# A nanobody against a Spirochaetota carrier domain-containing protein

The starting design was a 125-residue nanobody, modelled with all three CDRs against a largely helical surface of a carrier domain-containing protein from Spirochaetota.

Target: MNPSEKDIEQFIIIRDIISKVTKINKDEIMINSRLYEELKVDPFYSAEIKLLIEEAFHVAINDIEVMNVANIRDIIEIVNEYLQSPDSDFD

Starting nanobody: QVQLVESGGGVVQPGRSLRLSCAASGSLSDVYLMGWYRQAPGKQRELVASINIVFDITNYADSVKGRFTISRDNSKNTMYLQMNSLKPEDTAVYYCYAKKLTPVDLTILRRTDYWGQGTQVTVSS

Structure prediction before any mutation:
Amino acid sequence: MNPSEKDIEQFIIIRDIISKVTKINKDEIMINSRLYEELKVDPFYSAEIKLLIEEAFHVAINDIEVMNVANIRDIIEIVNEYLQSPDSDFD
Amino acid sequence: QVQLVESGGGVVQPGRSLRLSCAASGSLSDVYLMGWYRQAPGKQRELVASINIVFDITNYADSVKGRFTISRDNSKNTMYLQMNSLKPEDTAVYYCYAKKLTPVDLTILRRTDYWGQGTQVTVSS
Repeated sequence: MNPSEKDIEQFIIIRDIISKVTKINKDEIMINSRLYEELKVDPFYSAEIKLLIEEAFHVAINDIEVMNVANIRDIIEIVNEYLQSPDSDFD
Repeated sequence: QVQLVESGGGVVQPGRSLRLSCAASGSLSDVYLMGWYRQAPGKQRELVASINIVFDITNYADSVKGRFTISRDNSKNTMYLQMNSLKPEDTAVYYCYAKKLTPVDLTILRRTDYWGQGTQVTVSS
């Protein structure tokens, strides 16, 4: 399946959020980069990153779903699932 | 602030191969797509091949599928177009292009497109 322009925009936004919160150079962050094992993102930042993603995309992401996020591709999949849900339009 | 410089064009006989190169320089962090367009005399510019840098997905025009291969070397910021089994209909000026999305605010992105100056490919007996 070819990625939509929406998916590309989501990657750019999510990468920018992660880079600004963690101070990791965005050139080091790829869609499949492992956030904790490779990029060494401190879990301290996870709550702030989640809140900014929720604000950016107008979604409410379940804390359990984010526990197993490995990379930005996983985040995009979660965001897209919420954006397709009718409940995402109410809040 | 992205500069694209093509090379590798020339005159070849039908059935032969050429490899085009596109060297990219400047502010490349937010470039998400690179590719090749071509323009034959009297025709509109048309997409030949592209690569989505974020997902590493390639796309090809039907007329070149199976004959042309797009690739890139991240260590050199260079994109290539391998053109095999060339036909007279492939004669054109080939342009490298790039698309950039730059965050301006949390969800506001600025779109900028960049083009090279082109390299001539002529396939003739």

Numbering runs sequentially along each chain, not by an antibody scheme. In CDR1, S29 hydrogen-bonded to target R15 and D27, D30 formed salt bridges with R15 and K26, and Y32 lay against I8. In CDR2, V54 and F55 together covered target D7, I8, F11 and I31. CDR3 laid P103, L106, T107 and L109 across target helices, while its R111 paired with target E5 and E9.

All structures and binding outcomes here are computational estimates, and none has been measured. Each mutant was made from, and compared with, the best design so far, the incumbent. Mutations always refer to the nanobody.

## P103V and L109Y

With P103V and L109Y in CDR3, predicted binding fell sharply. P103 had rested on target I12 and D16, and L109 on E9 and I13. The mutant could not be placed reliably, so lost proline rigidity and added aromatic bulk both remained possible causes.

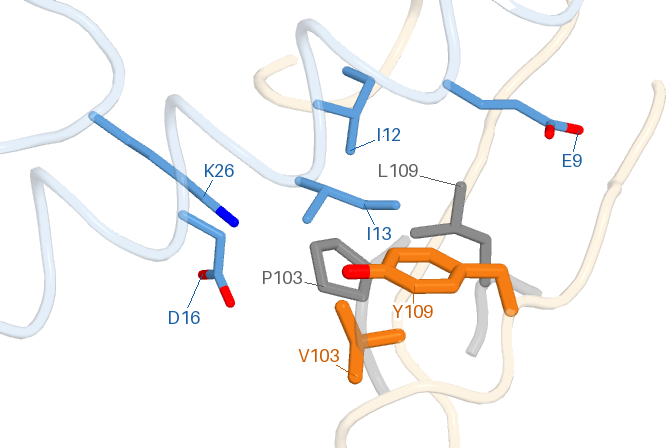
P103V and L109Y, overlaid on the earlier pose near target E9, I12, I13 and D16, with old side chains gray, new ones orange and target residues blue. These views use one predicted model apiece and draw its polar contacts as dashes; the text follows the consensus of the predictions, so the two can differ.

## V54L and P103K

The V54L, P103K mutant was far less likely to bind, by the model. V54 had fitted against target F11 and I31, and no dependable pose remained. Lysine might have paired with target D16, but perhaps suited neighboring I12 poorly.

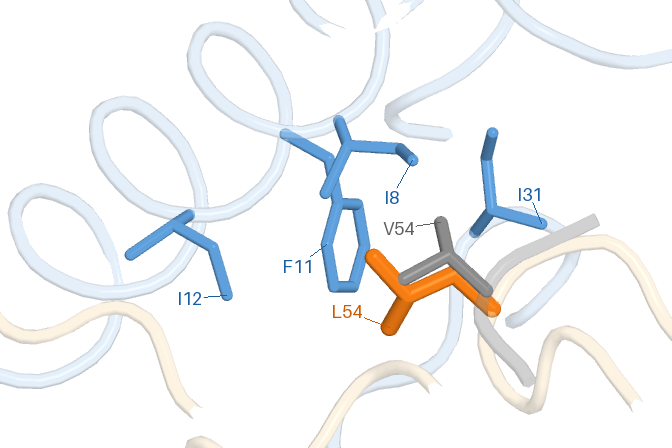
V54L beside target I8, F11, I12 and I31.

## T107G

T107G in CDR3 strengthened the modelled interaction and became the incumbent. Threonine had leaned on target A56, whereas glycine only grazed I13 and A56. Nanobody L106 gained target L52, and F55 reached R73. Removing the side chain probably let the loop settle better.

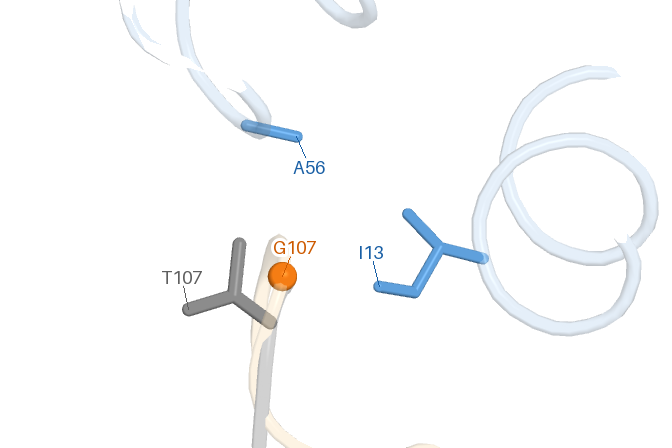
T107G near target I13 and A56.

## I57W and P103Y

Combining I57W in CDR2 with P103Y put the mutant far behind in the prediction. Tryptophan gave up isoleucine's contact with target P3, and tyrosine traded I12 for I13 while keeping D16. Nanobody L106 lost target I17, L52 and A56, suggesting that CDR3 had been displaced.

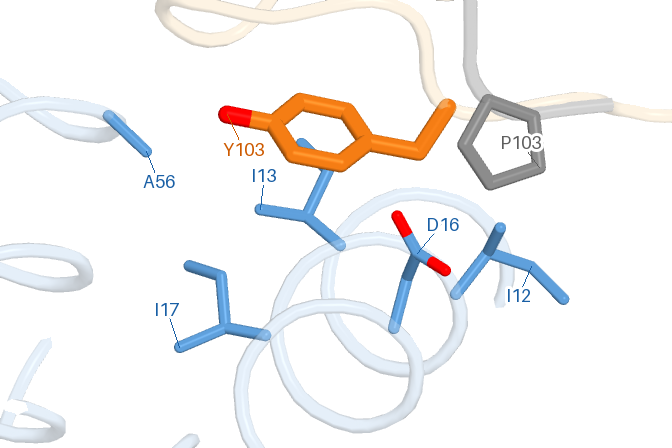
P103Y among target I12, I13, D16, I17 and A56.

## L101I and L109M

L101I with L109M was expected to be a much weaker binder. These CDR3 leucines had covered target E9, I12 and I13, and the mutant found no convincing position. Both replacements were hydrophobic, so shape may have mattered.

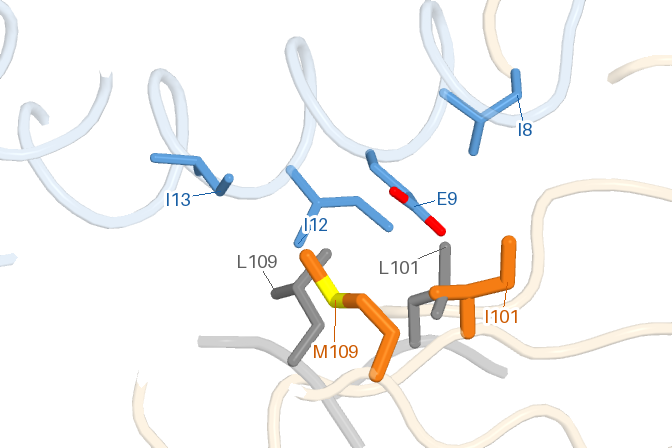
L101I and L109M beside target I8, E9, I12 and I13.

## N52W and L106Q

N52W in CDR2 and L106Q in CDR3 greatly reduced predicted binding. N52 had touched target I8, and L106 had nestled among I17, L52, E55 and A56. The new pose was uncertain; either a bulky indole or an amide on that mostly nonpolar patch could have been responsible.

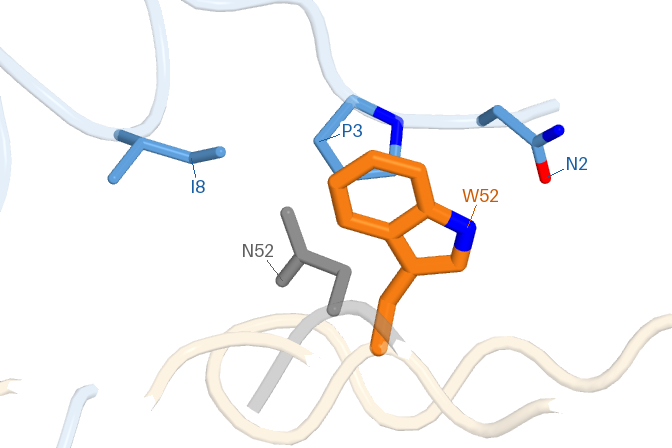
N52W near target N2, P3 and I8.

## L106F and G107L

The modelled interaction weakened with L106F and G107L. Phenylalanine kept target E55 and A56 but lost I17 and L52, and nanobody F55 lost R73. The new L107 lay against target I13 and A56, yet the enlarged pair apparently seated less well.

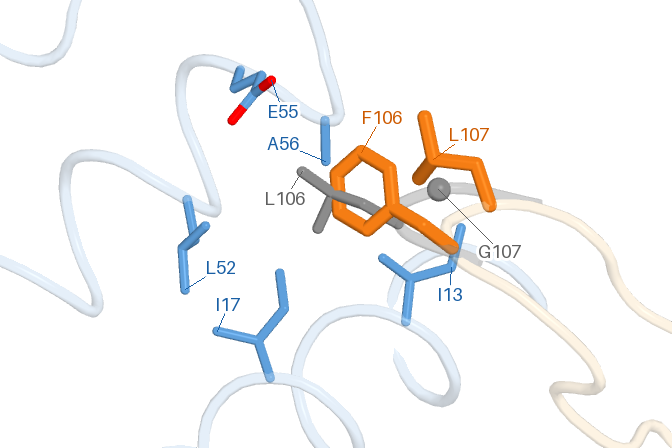
L106F and G107L against target I13, I17, L52, E55 and A56.

## L109K

L109K alone made binding far less likely in the model. Leucine had spanned target E9 and I13, and lysine left no credible pose. Despite the nearby glutamate, the position seemed to need nonpolar packing more than positive charge.

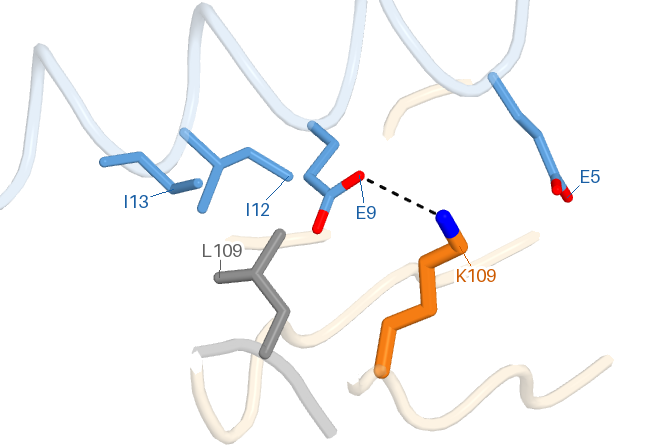
L109K near target E5, E9, I12 and I13.

## Y32N

Predicted binding dropped steeply with Y32N in CDR1. Asparagine still touched target I8, and both it and nanobody L109 gained I12. These contacts did not explain the drop, though a small amide may cover I8 less well than a ring.

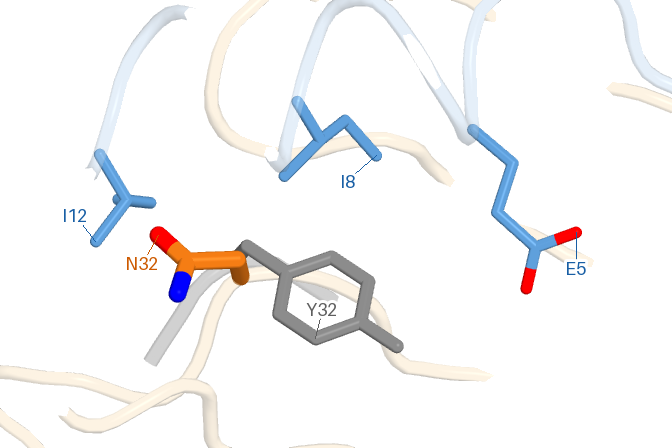
Y32N beside target E5, I8 and I12.

## N52E and F55Y

The CDR2 pair N52E and F55Y came out ahead in the prediction and became the incumbent. E52 still met target I8, and Y55 kept phenylalanine's contacts with P3, D7, I8, I31 and R73. The added charge and hydroxyl made no new contact that explained the gain.

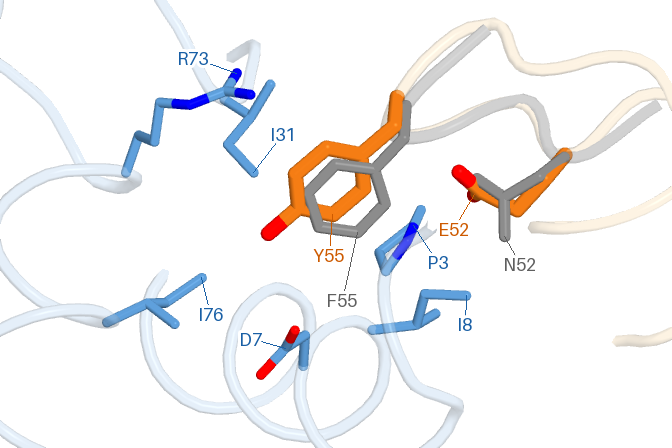
N52E and F55Y near target P3, D7, I8, I31 and R73.

## Y55L and R111Y

Y55L with R111Y was expected to bind more weakly. Leucine left the ring's broad footprint for target S4, and Y111 replaced salt bridges to target E5 and E9 with packing and a hydrogen bond to E9. Nanobody I57 lost target P3, though V54 gained I8. Either mutation could have been costly.

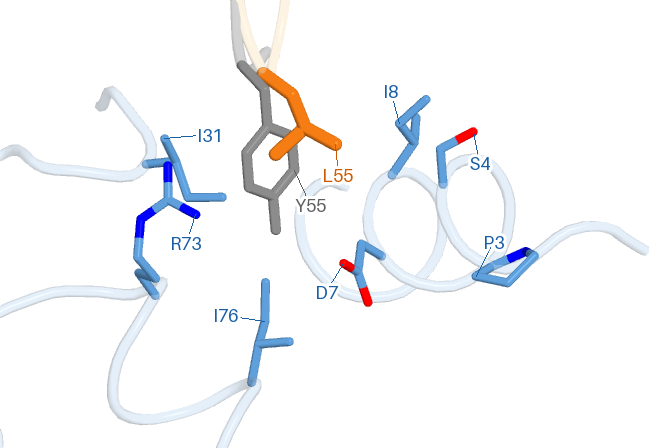
Y55L near target P3, S4, D7, I8 and I31.

## K100E and I108V

K100E and I108V in CDR3 improved predicted binding, and both were carried forward. Neither position touched the target consistently, before or after, so any effect was presumably indirect, perhaps through loop conformation.

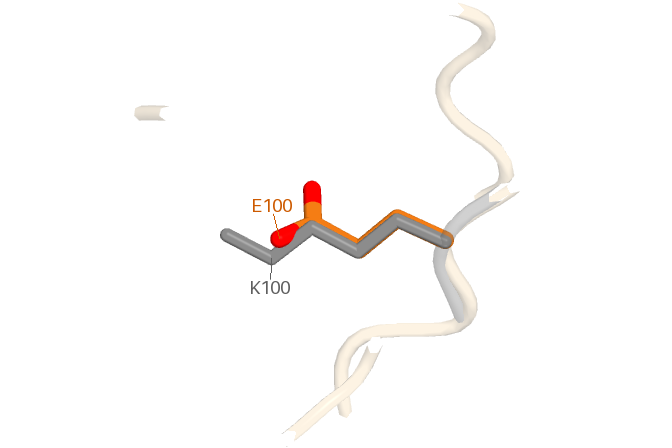
K100E, with no target residue close enough to be drawn.

## Y32F and G107S

Together, Y32F and G107S fell behind in the prediction. Phenylalanine stayed on target I8 but lost the hydrogen bond that Y32 by then made to E5. Serine pressed on target A56, where glycine had left room. The two effects could not be separated.

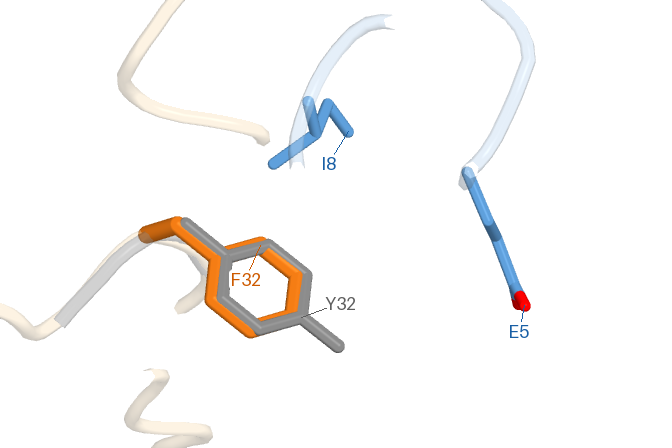
Y32F beside target E5 and I8.

## D30Y and P103R

D30Y with P103R gave a far weaker modelled interaction and no trustworthy pose. Tyrosine removed the charge that had paired with target R15 and K26, while arginine replaced the compact proline over I12 and D16. Either was a plausible cause.

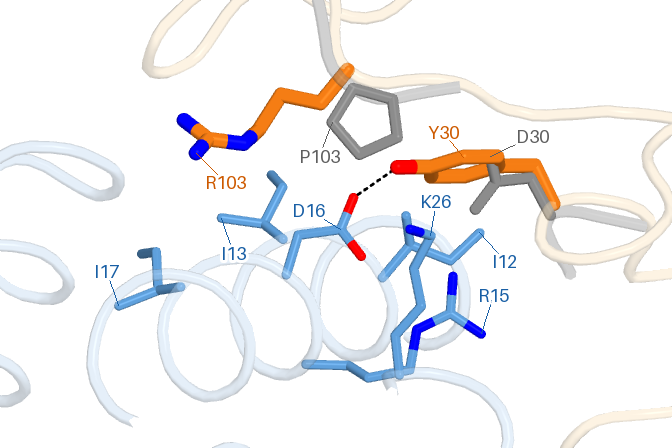
D30Y and P103R near target I12, R15, D16 and K26.

## G107R and L109V

The G107R, L109V mutant was less likely to bind, by the model. Arginine lay on target A56 without forming a salt bridge to nearby E55. The shorter valine kept target E9 and I13 but lost I12. Nanobody L101 gained target I8, evidently without compensating.

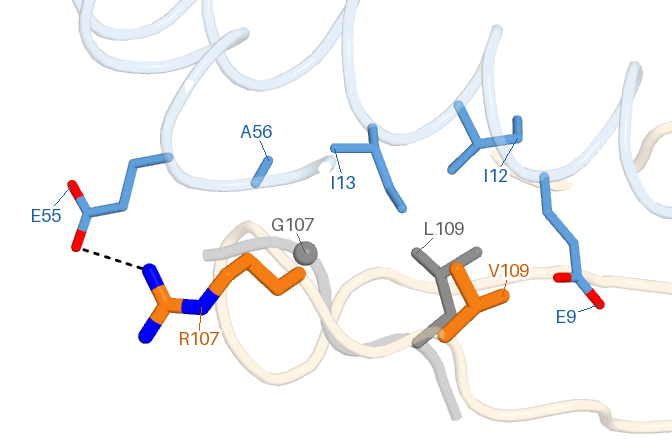
G107R and L109V beside target E9, I12, I13, E55 and A56.

## Y55I

Y55I reduced predicted binding. Tyrosine had covered target P3, D7, I8 and I31, whereas isoleucine merely brushed R73. A branched aliphatic side chain apparently could not span this surface.

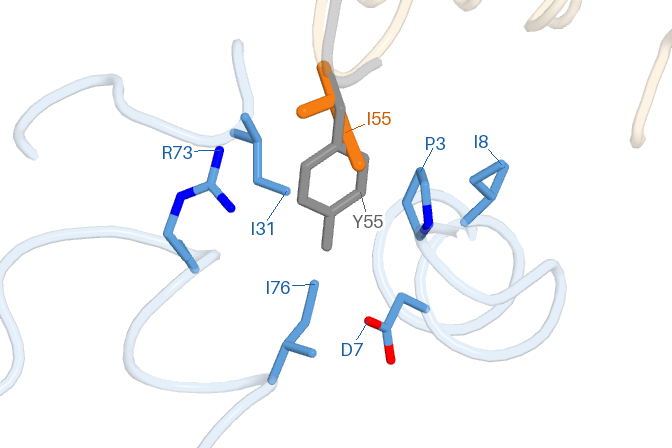
Y55I near target P3, D7, I8, I31 and R73.

## Y55F

Reverting with Y55F left predicted binding essentially unchanged, and the incumbent kept tyrosine. Phenylalanine held target D7, I8 and I31 and exchanged P3 for R73. The ring thus seemed to matter more than its hydroxyl, hinting that N52E had contributed to the earlier CDR2 gain.

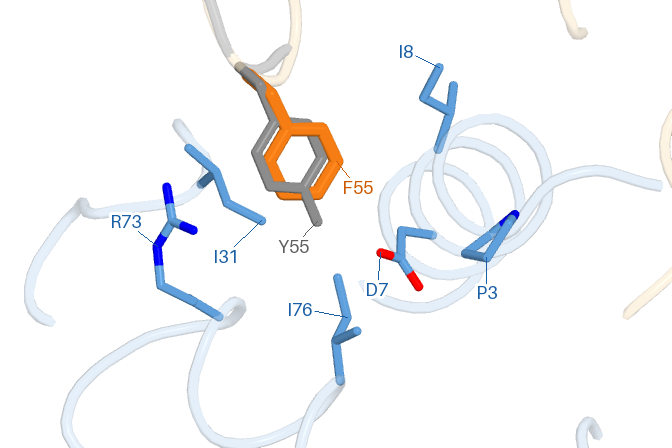
Y55F near target P3, D7, I8, I31 and R73.

## V54L

On its own, V54L weakened the modelled interaction. Leucine added target I8 to F11 and I31, but nanobody Y55 lost P3 and I8 while gaining a hydrogen bond to D7. The longer side chain probably crowded its aromatic neighbor.

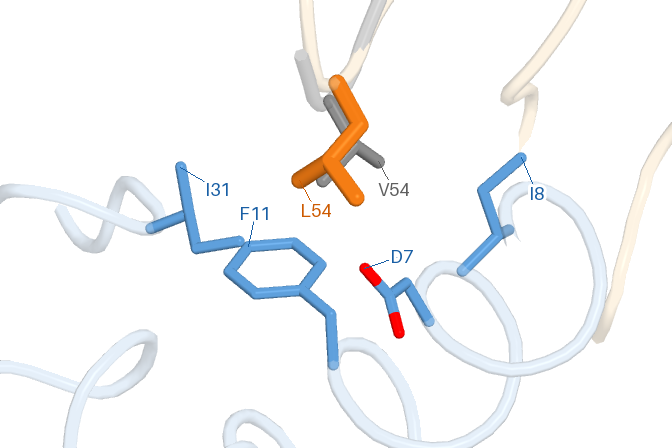
V54L among target D7, I8, F11 and I31.

## L109I and R111Y

L109I with R111Y came out far behind in the prediction. Isoleucine retained target E9, I12 and I13. Y111 touched target E5 and hydrogen-bonded to E9, but the salt bridges were gone. Nanobody Y55 lost target I8 as L101 gained it. Lost charge pairing was the likeliest cause, although R111Y was never tested alone.

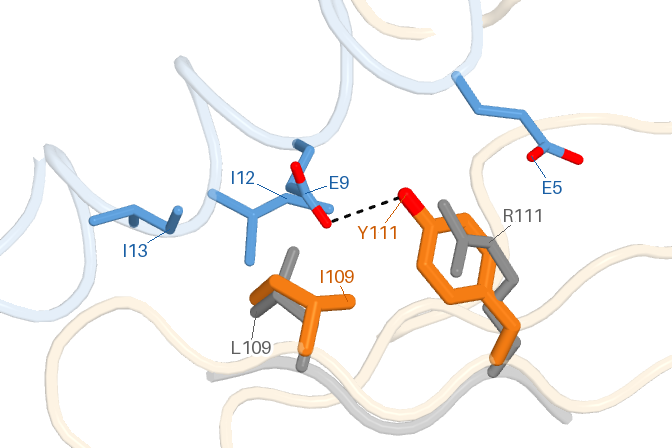
L109I and R111Y beside target E5, E9, I12 and I13.

## The final design

The best design carried N52E, F55Y, K100E, T107G and I108V. It had a confidently modelled interface and was expected to be a much stronger binder than the start.

Final nanobody: QVQLVESGGGVVQPGRSLRLSCAASGSLSDVYLMGWYRQAPGKQRELVASIEIVYDITNYADSVKGRFTISRDNSKNTMYLQMNSLKPEDTAVYYCYAKELTPVDLGVLRRTDYWGQGTQVTVSS

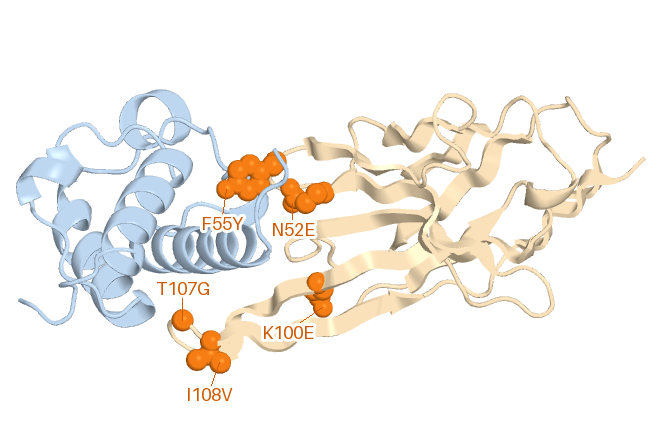
The final complex, with the target pale blue, the nanobody pale orange and side chains that differ from the start as orange spheres.

## What this target wants

The predictions favored closely fitted nonpolar side chains flanked by complementary charges. In CDR3, that meant L101, P103 and L109 around target I12, and L106 reaching target I17 and L52, with glycine at 107 leaving room beside target A56. In CDR2, they favored a compact V54 against target F11 and I31, and tyrosine or phenylalanine at 55. Nanobody Y32 covered target I8 and hydrogen-bonded to E5.

At the edges, the favored design paired D30 with target R15 and K26, and R111 with target E5 and E9, while S29 supplied hydrogen bonds. E52, E100 and V108 were retained without a clear structural explanation.

The clearest things to avoid were lysine at 109, asparagine at 32, isoleucine at 55, leucine at 54 and threonine at 107. Replacing P103 or L106, or removing the charge of D30 or R111, also accompanied weaker predicted binding, though only in double mutants.